# Reshaping a minibinder against a DUF4145 domain protein

The target was a DUF4145 domain-containing protein from Roseobacteraceae: MDQFVVSNIGIFSQIAEDAFADMEQAEGKARTPRLGGVGDIVKFDPQRKSFKAALVYITFSAMWLEARLHVEIAERFSKSKAREFDKKKYECRLKFLGVLDESLLSRVHQFRLLRNDLVHEKAHCNQNTVHVAQKEARKARALMQDISRRLADQSVIT

The starting design was a 66-residue minibinder: QLLSRKEAKRLARNIFAQAAKRLKKGGKAARRRLRRRRALFMKRFDKAQSGMTEKEVRRLPQFVLN

Structure prediction before any mutation:
């Protein structure tokens, strides 16, 4: 193991993971059992906080992915090649790095579309968009873990 | 080098301004798109608890336009 993951990549991961914890904590606070009744009361303020945290997670997990793919291409090929690929789709970069699992590539394509939507448009906070954002953040987190595992497996094969 | 949040925001303003100049021939719509996407990213960065490296700040225009 000749190289260590530098702190700059870790910073994006730390921001994302802090936001994920904030998202889940606020989601729990938003749901309170009704006193003496049936069902839950969904509080608006914690739900807004959870929604915003989900958006922060997705944003900075995308920043982490950008940084990770750049470093992998730079280390295995060149800085010039890494800069060339910075403009390409994530799935294209992963294929270039030898990741050919179509299920994983499809998941990262969908994540790219999600990231583009968040970058392009204001997100309105309502119950449907909050549920979607929370679900997508969880899917993105699982995806980032799977990508990290695949890239680590690739670097072992020489 | 890790920049504080304040330092990262200051550098980002300059970097986005430079990118806007490069989009001059792309027209008004392209510059509006960059400005909107910058604003959305910075709003989310305001929620973050740490800064960014100078290297990552310099990649922000490409990140938001991709």
């Amino acid at each position: 193991m000749d190289q260590f993951v530098v702190s700059n990549i870790g910073i994006f991961s730390q921001i994302a993971e802090d936001a994920f914890a904030d998202m889940e904590q606020a989601e729990g606070k938003a749901r309170t059992p009704r006193l003496g009744g049936v069902g839950d009361i969904v509080k608006f303020d914690p739900q807004r906080k959870s929604f915003k945290a989900a958006l922060v997670y997705i944003t900075f997990s995308a920043m982490w992915l950008e940084a990770r793919l750049h470093v992998e291409i730079a280390e295995r090929f060149s800085k010039s090649k890494a800069r060339e690929f910075d403009k390409k789709k994530y799935e294209c970069r992963l294929k270039f790095l030898g990741v050919l699992d179509e299920s994983l590539l499809s998941r990262v394509h969908q994540f790219r579309l999600l990231r583009n939507d968040l970058v392009h448009e204001k997100a309105h906070c309502n119950q449907n968009t909050v549920h979607v954002a929370q679900k997508e953040a969880r899917k993105a987190r699982a995806l980032m873990q799977d990508i990290s595992r695949r890239l680590a497996d690739q670097s072992v094969i020489t | 080098q890790l920049l504080s949040r304040k330092e990262a925001k200051r550098l980002a303003r300059n970097i986005f301004a430079q990118a806007a100049k490069r989009l001059k021939k792309g027209g008004k719509a392209a510059r509006r798109r960059l400005r909107r996407r910058r604003a959305l990213f910075m709003k989310r960065f305001d929620k973050a608890q740490s800064g960014m490296t100078e290297k990552e700040v310099r990649r922000l225009p490409q990140f938001v336009l991709n």

The site was mostly helical. Target Ile11, Phe12, Ile15, Val56, Phe60 and Met63 formed a hydrophobic surface, bordered by polar residues including Glu66, His70, Asp86, Arg115 and His120. The binder faced it mainly with helices 2 and 3 and the loop between them. All structures and binding outcomes here were computed rather than measured.

## 1. R44E

R44E was predicted to destabilize the complex severely, so the start remained the working design. On binder helix 2, Arg44 had rested against target Thr59 and Leu118, hydrogen-bonding to the Leu118 backbone. Glutamate cannot donate such a bond, which may explain why the mutant had no reliable placement.

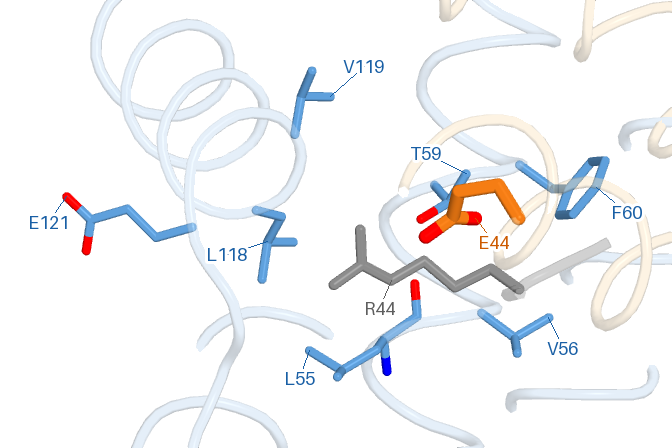
R44E overlaid on the earlier pose near target Thr59 and Leu118, with the old side chain gray, the new one orange and target residues blue. Here and below, any dashes link polar atoms that lie close in one sampled model; the text follows the consensus of the predictions, so the two can differ.

## 2. R44E + M52I

With R44E + M52I, computed binding went up, and this became the working design. The binder shifted: Glu44 lay against target Ile15, Val56 and Phe60, while loop residue 52 traded target Phe12 for Ile11. Binder Leu40 gained target Thr59 and Phe60, and binder Phe45 gained Ile11. Binder Leu2, Arg37 and Phe41 lost target Ile11, His120 and Thr59, respectively.

Since R44E alone had fared badly, M52I made the difference in this background. Its compact, branched side chain may have favored a seating that accommodated glutamate, though it was never tried alone.

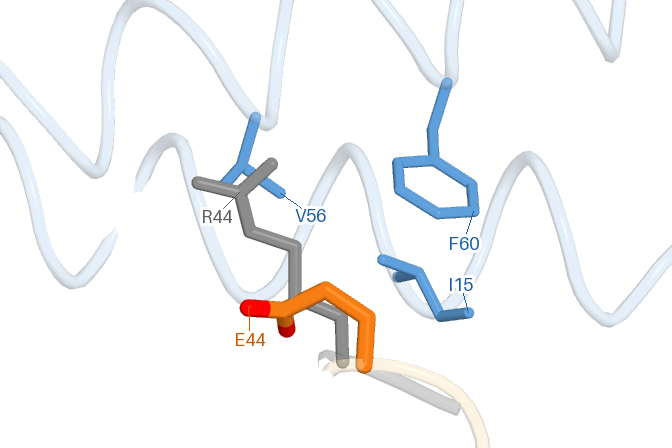
R44E beside target Ile15, Val56 and Phe60, with the old binder laid onto the new pose.

## 3. L40I + E44K

The predicted effect of L40I + E44K was strongly negative. No dependable pose replaced the one in which binder Leu40 and Glu44 shared target Phe60. Isoleucine branches closer to the backbone and lysine reverses the charge, so either could have disturbed the seating of helix 2.

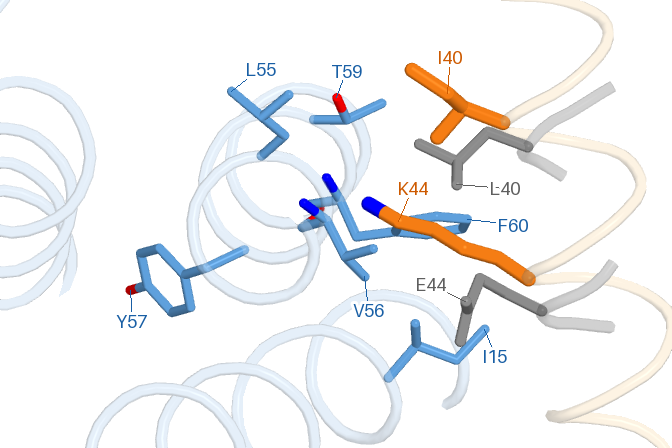
L40I + E44K on the earlier pose, near target Val56, Thr59 and Phe60.

## 4. A29L + R32E + E44V + R59N

The modelled interface deteriorated sharply with A29L + R32E + E44V + R59N. Binder Ala29 and Arg32 had lacked steady contacts, but Glu44 had covered hydrophobic surface, and Arg59 on helix 3 had hydrogen-bonded to target His70 and formed a salt bridge with Asp86. The mutant's position was uncertain, and no single change could be blamed.

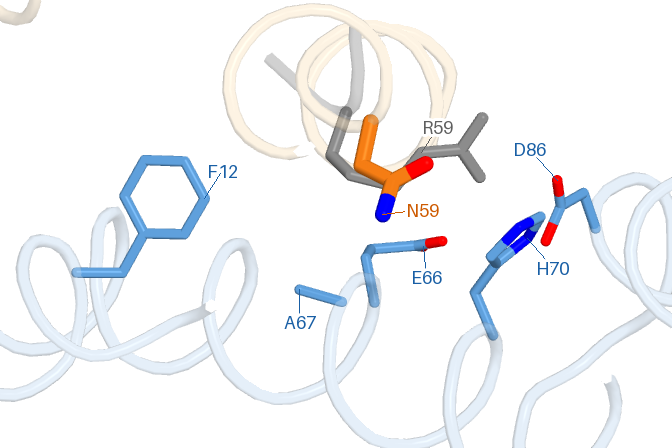
R59N on the earlier pose, near target Ala67, His70 and Asp86.

## 5. E56Y + L60F

Computed binding went far down with E56Y + L60F. Both original helix 3 residues had touched target Phe12, with Glu56 also bonding to the target's Ile11 backbone and Leu60 reaching Met63. Two aromatic rings may have crowded this spot, but no trustworthy arrangement emerged to confirm it.

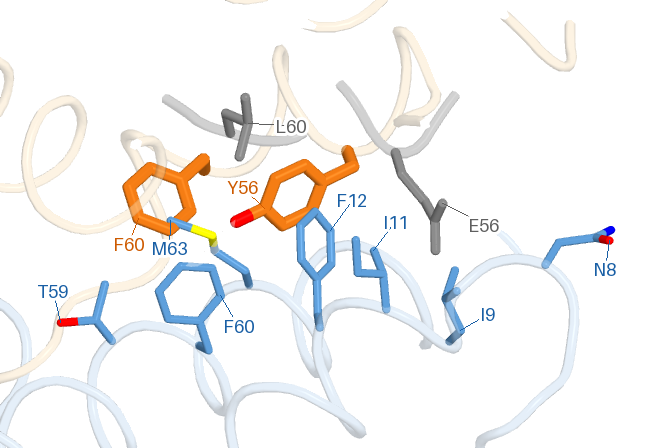
E56Y + L60F on the earlier pose, around target Ile11, Phe12 and Met63.

## 6. G51E + F63L

G51E + F63L had a large negative predicted effect, leaving the binder without a clear placement. Its Gly51 had only grazed target Ile11, whereas its Phe63 had lain against target Met63, Glu66 and Arg115. Losing either glycine's flexibility in the loop or the ring's broad surface might have mattered here.

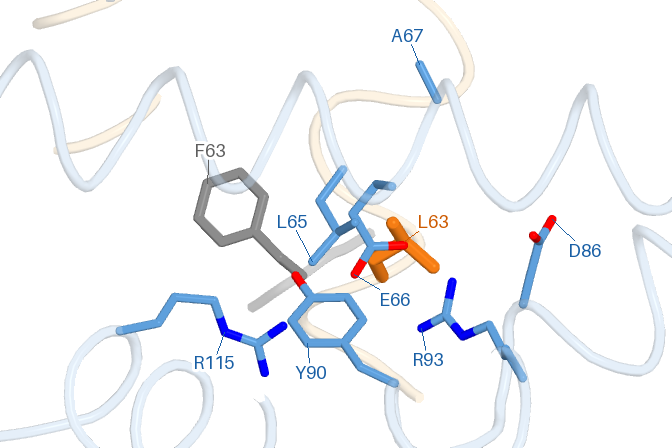
F63L on the earlier pose, near target Glu66, Tyr90 and Arg115.

## 7. T53S

T53S was predicted to destabilize the complex greatly. Thr53 in the binder loop had no persistent partner on the target, so the contacts do not explain why removing a methyl group cost so much.

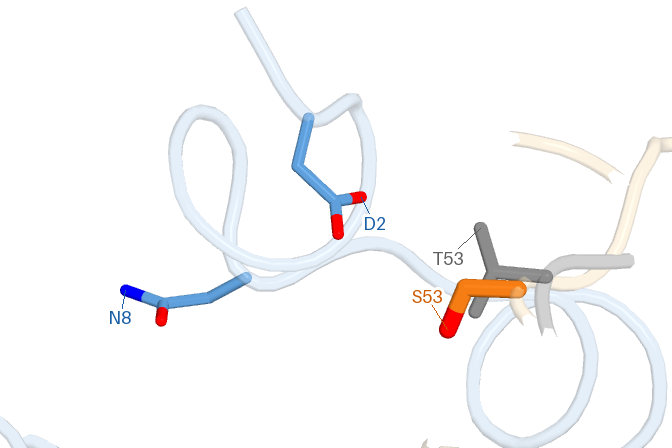
T53S with target Asp2 and Asn8.

## 8. A29L + Q62N

The modelled interface improved with A29L + Q62N, and both changes were kept. On helix 2, Leu29 reached target His120, where alanine had made no steady contact. On helix 3, Gln62 had bonded to the backbone of target Asp86, and the shorter Asn62 bonded to target Glu66 instead. The added packing, the relocated amide or both could account for the gain.

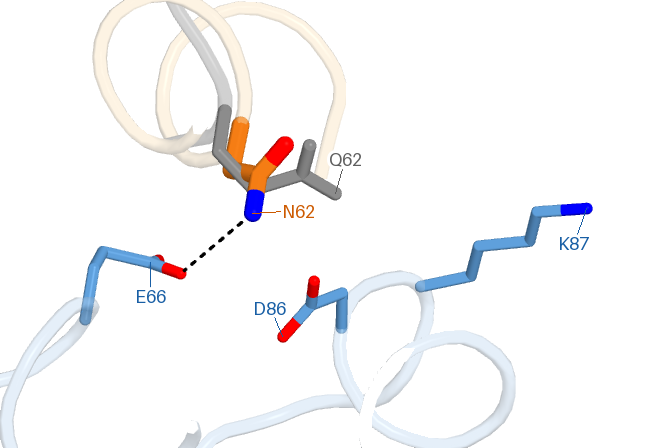
Q62N with target Glu66, Asp86 and Lys87.

## 9. E56R + L60I

E56R + L60I sent computed binding steeply down, with no credible pose. Binder Glu56 and Leu60 had both leaned on target Phe12. Reversing a charge on an already basic binder, or altering the branching beside that ring, may have unsettled helix 3.

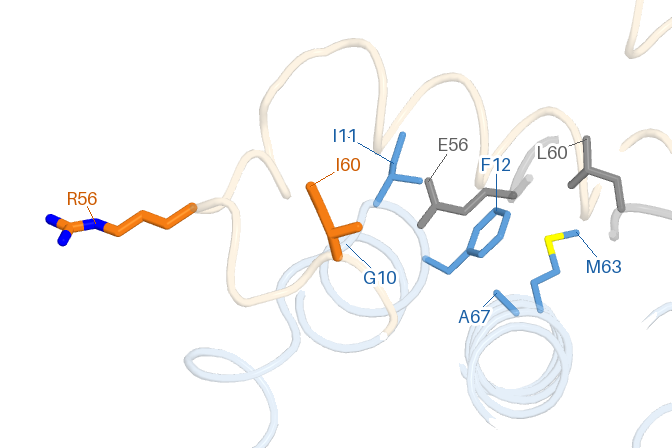
E56R + L60I on the earlier pose, near target Phe12 and Met63.

## 10. E44F + E56Q

For E44F + E56Q, the predicted effect was heavily negative. Phenylalanine might seem suited to target Ile15, Val56 and Phe60, the neighbors of binder Glu44, yet the mutant could not be placed reliably. The ring may have been too bulky, or the charge of binder Glu56 may have mattered.

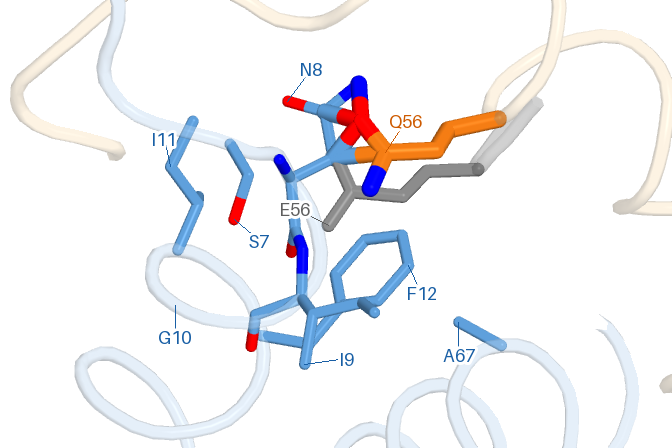
E56Q with target Ile11, Phe12 and Ala67.

## 11. A48G + G51P + R59E + F63L

A48G + G51P + R59E + F63L made the modelled interface deteriorate badly. Binder Ala48 had sat against target Ile11 and Ile15, and glycine removed its methyl group. Proline restricted the loop, Glu59 put a like charge where arginine had paired with target Asp86, and Leu63 offered less surface. Without a settled pose, these possible causes could not be separated.

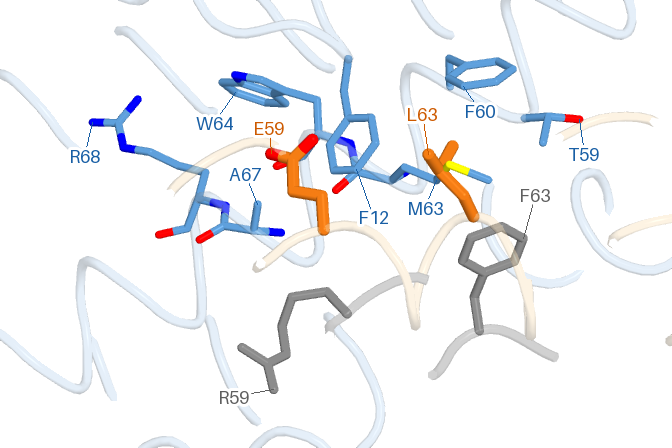
R59E + F63L on the earlier pose, with target Phe12, Met63 and Ala67.

## 12. F41W + E56Y

F41W + E56Y was predicted to destabilize the complex markedly. Binder Phe41 had only brushed target Phe12 and Phe60, and Glu56 had rested on Phe12. Enlarging both gave no convincing fit, perhaps because room around that ring was limited.

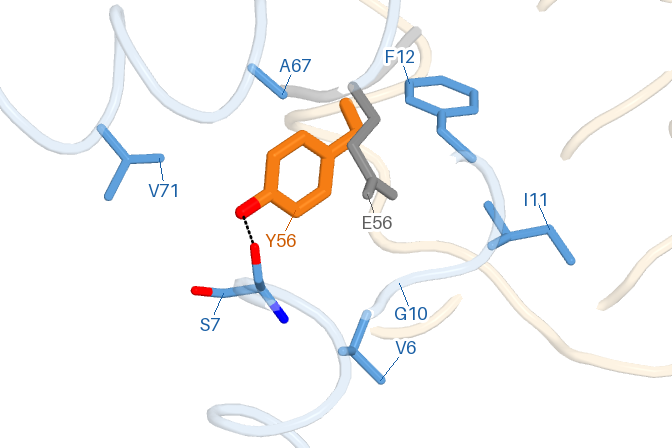
E56Y with target Ile11, Phe12 and Val71.

## 13. L40E + F45Y + S50P + E56D

Computed binding dropped a long way with L40E + F45Y + S50P + E56D. Binder Leu40 had covered target Thr59 and Phe60, probably a costly place to bury a charge. Binder Phe45 and Ser50 had touched target Ile11, and proline removed the serine that bonded to Gln14. Aspartate also shortened the reach toward target Phe12. Any of these could have contributed.

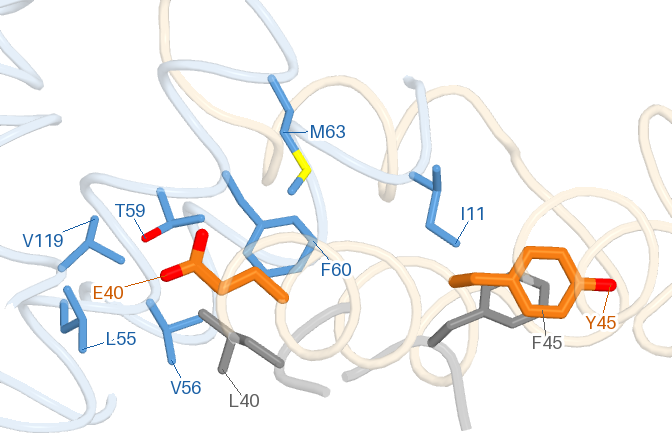
L40E + F45Y on the earlier pose, near target Ile11, Thr59 and Phe60.

## 14. A48W + E56V

With A48W + E56V, the modelled interface deteriorated severely and the placement became doubtful. The binder's small Ala48 had fitted against target Ile11 and Ile15, where tryptophan may have lacked room. Valine, a poorer helix former than glutamate, could also have hurt beside target Phe12.

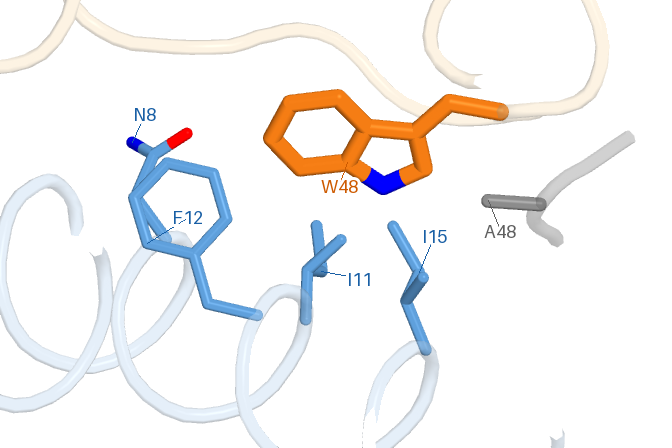
A48W with target Ile11, Phe12 and Ile15.

## 15. R59T

R59T was predicted to stabilize the complex and entered the working design. Threonine retained contact with target Ala67 and His70 but gave up Glu66 and the Asp86 salt bridge. Meanwhile, binder Asn62 gained a hydrogen bond to Asp86, and binder Phe41 settled onto target Phe12. The smaller residue may have let its neighbors seat better, outweighing the lost ion pair.

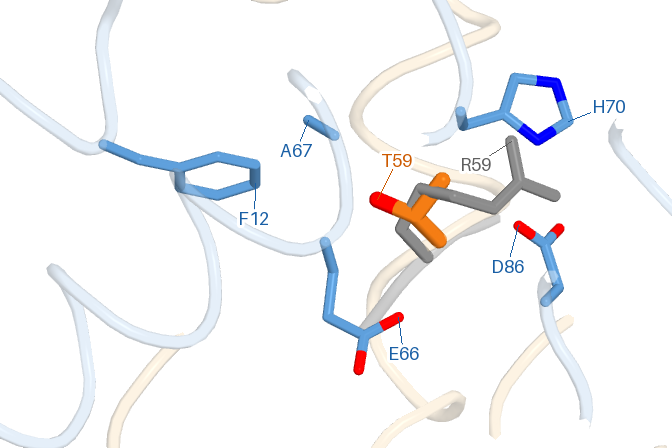
R59T with target Ala67, His70 and Asp86.

## 16. R33Y + E44H + S50A + N62Q

The predicted effect of R33Y + E44H + S50A + N62Q was sharply negative, and no secure pose remained. All four binder positions had touched the target: Arg33 at Val119, Glu44 around Phe60, Ser50 at Ile11, and Asn62 at Glu66 and Asp86. Lengthening the amide may have spoiled its Asp86 bond, but the other changes are equally suspect.

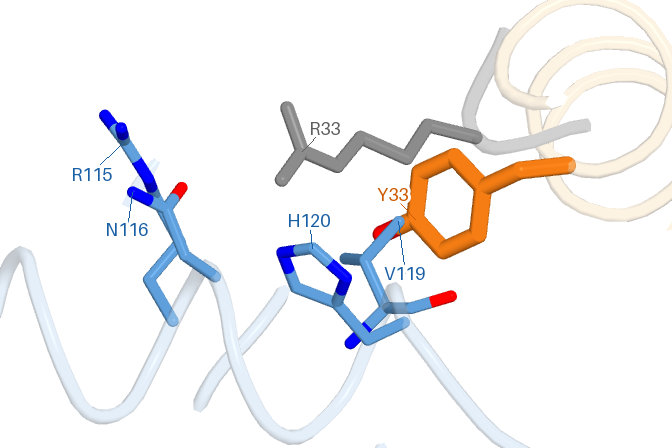
R33Y on the earlier pose, near target Val119 and His120.

## 17. L29K + R37H + L60V + F63L

Computed binding went up with L29K + R37H + L60V + F63L, and all four were retained. On helix 2, Lys29 let go of target His120, while His37 kept target Met63 but lost Thr59. On helix 3, Val60 preserved contact with target Phe12 and Met63. Leu63 lost a backbone hydrogen bond to target Arg115 but touched Ala62 and Met63 as well as Glu66 and Arg115.

Smaller side chains may have nested better around target Met63, although none was tested alone. F63L had also appeared in two rejected mutants, so its companions or the background evidently mattered.

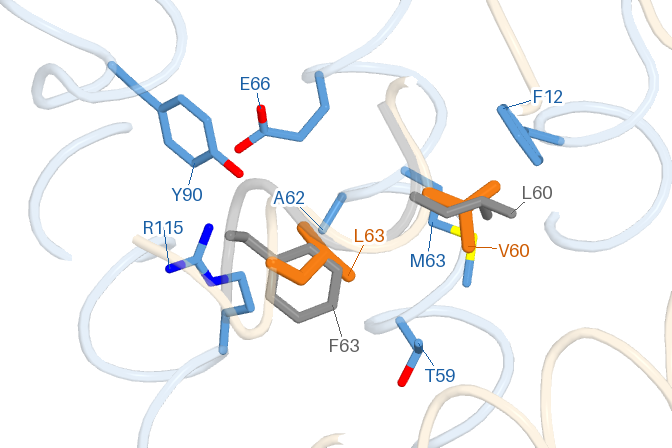
L60V + F63L with target Phe12, Ala62, Met63 and Arg115.

## What the target favors

The best design came from mutant 17 and carried A29K + R37H + R44E + M52I + R59T + L60V + Q62N + F63L. Its computed binding was far above that of the start, and its interface was modelled with confidence.

Final sequence: QLLSRKEAKRLARNIFAQAAKRLKKGGKKARRRLRRHRALFMKEFDKAQSGITEKEVRTVPNLVLN

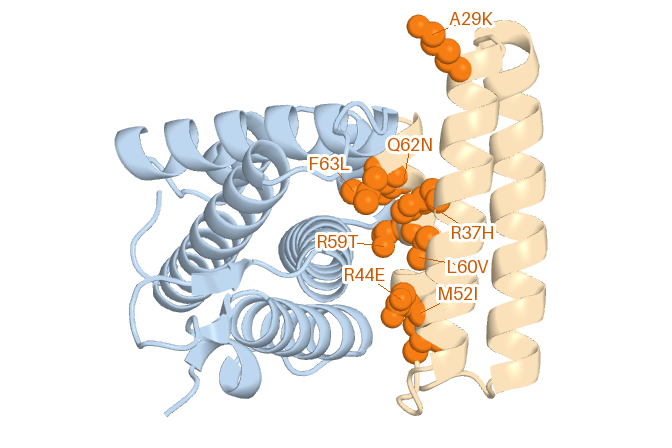
The final complex, with the target pale blue, the binder pale orange and side chains that differ from the start as orange spheres.

The predictions favor moderately sized hydrophobic residues over the center of the site. Binder Leu40 covered target Thr59 and Phe60, binder Phe41 and Val60 shared target Phe12 and Met63, and binder Leu63 met target Ala62 and Met63. Binder Phe45, Ala48 and Ile52 gathered around target Ile11. Glu44 was favored beside the hydrophobic surface, but only with Ile52 present.

At the rim, the predictions favor short polar residues: binder Thr59 against target Ala67 and His70, Asn62 bonding to target Glu66 and Asp86, and Ser50 bonding to target Gln14. Binder Arg36 added a salt bridge to target Glu121.

They argue against added bulk at binder positions 41, 48 and 60, and against replacing Leu40, Glu44, Gly51 or Glu56, although all of that evidence came from combined changes. They also favor keeping Thr53, where even serine was costly despite the absence of a steady contact.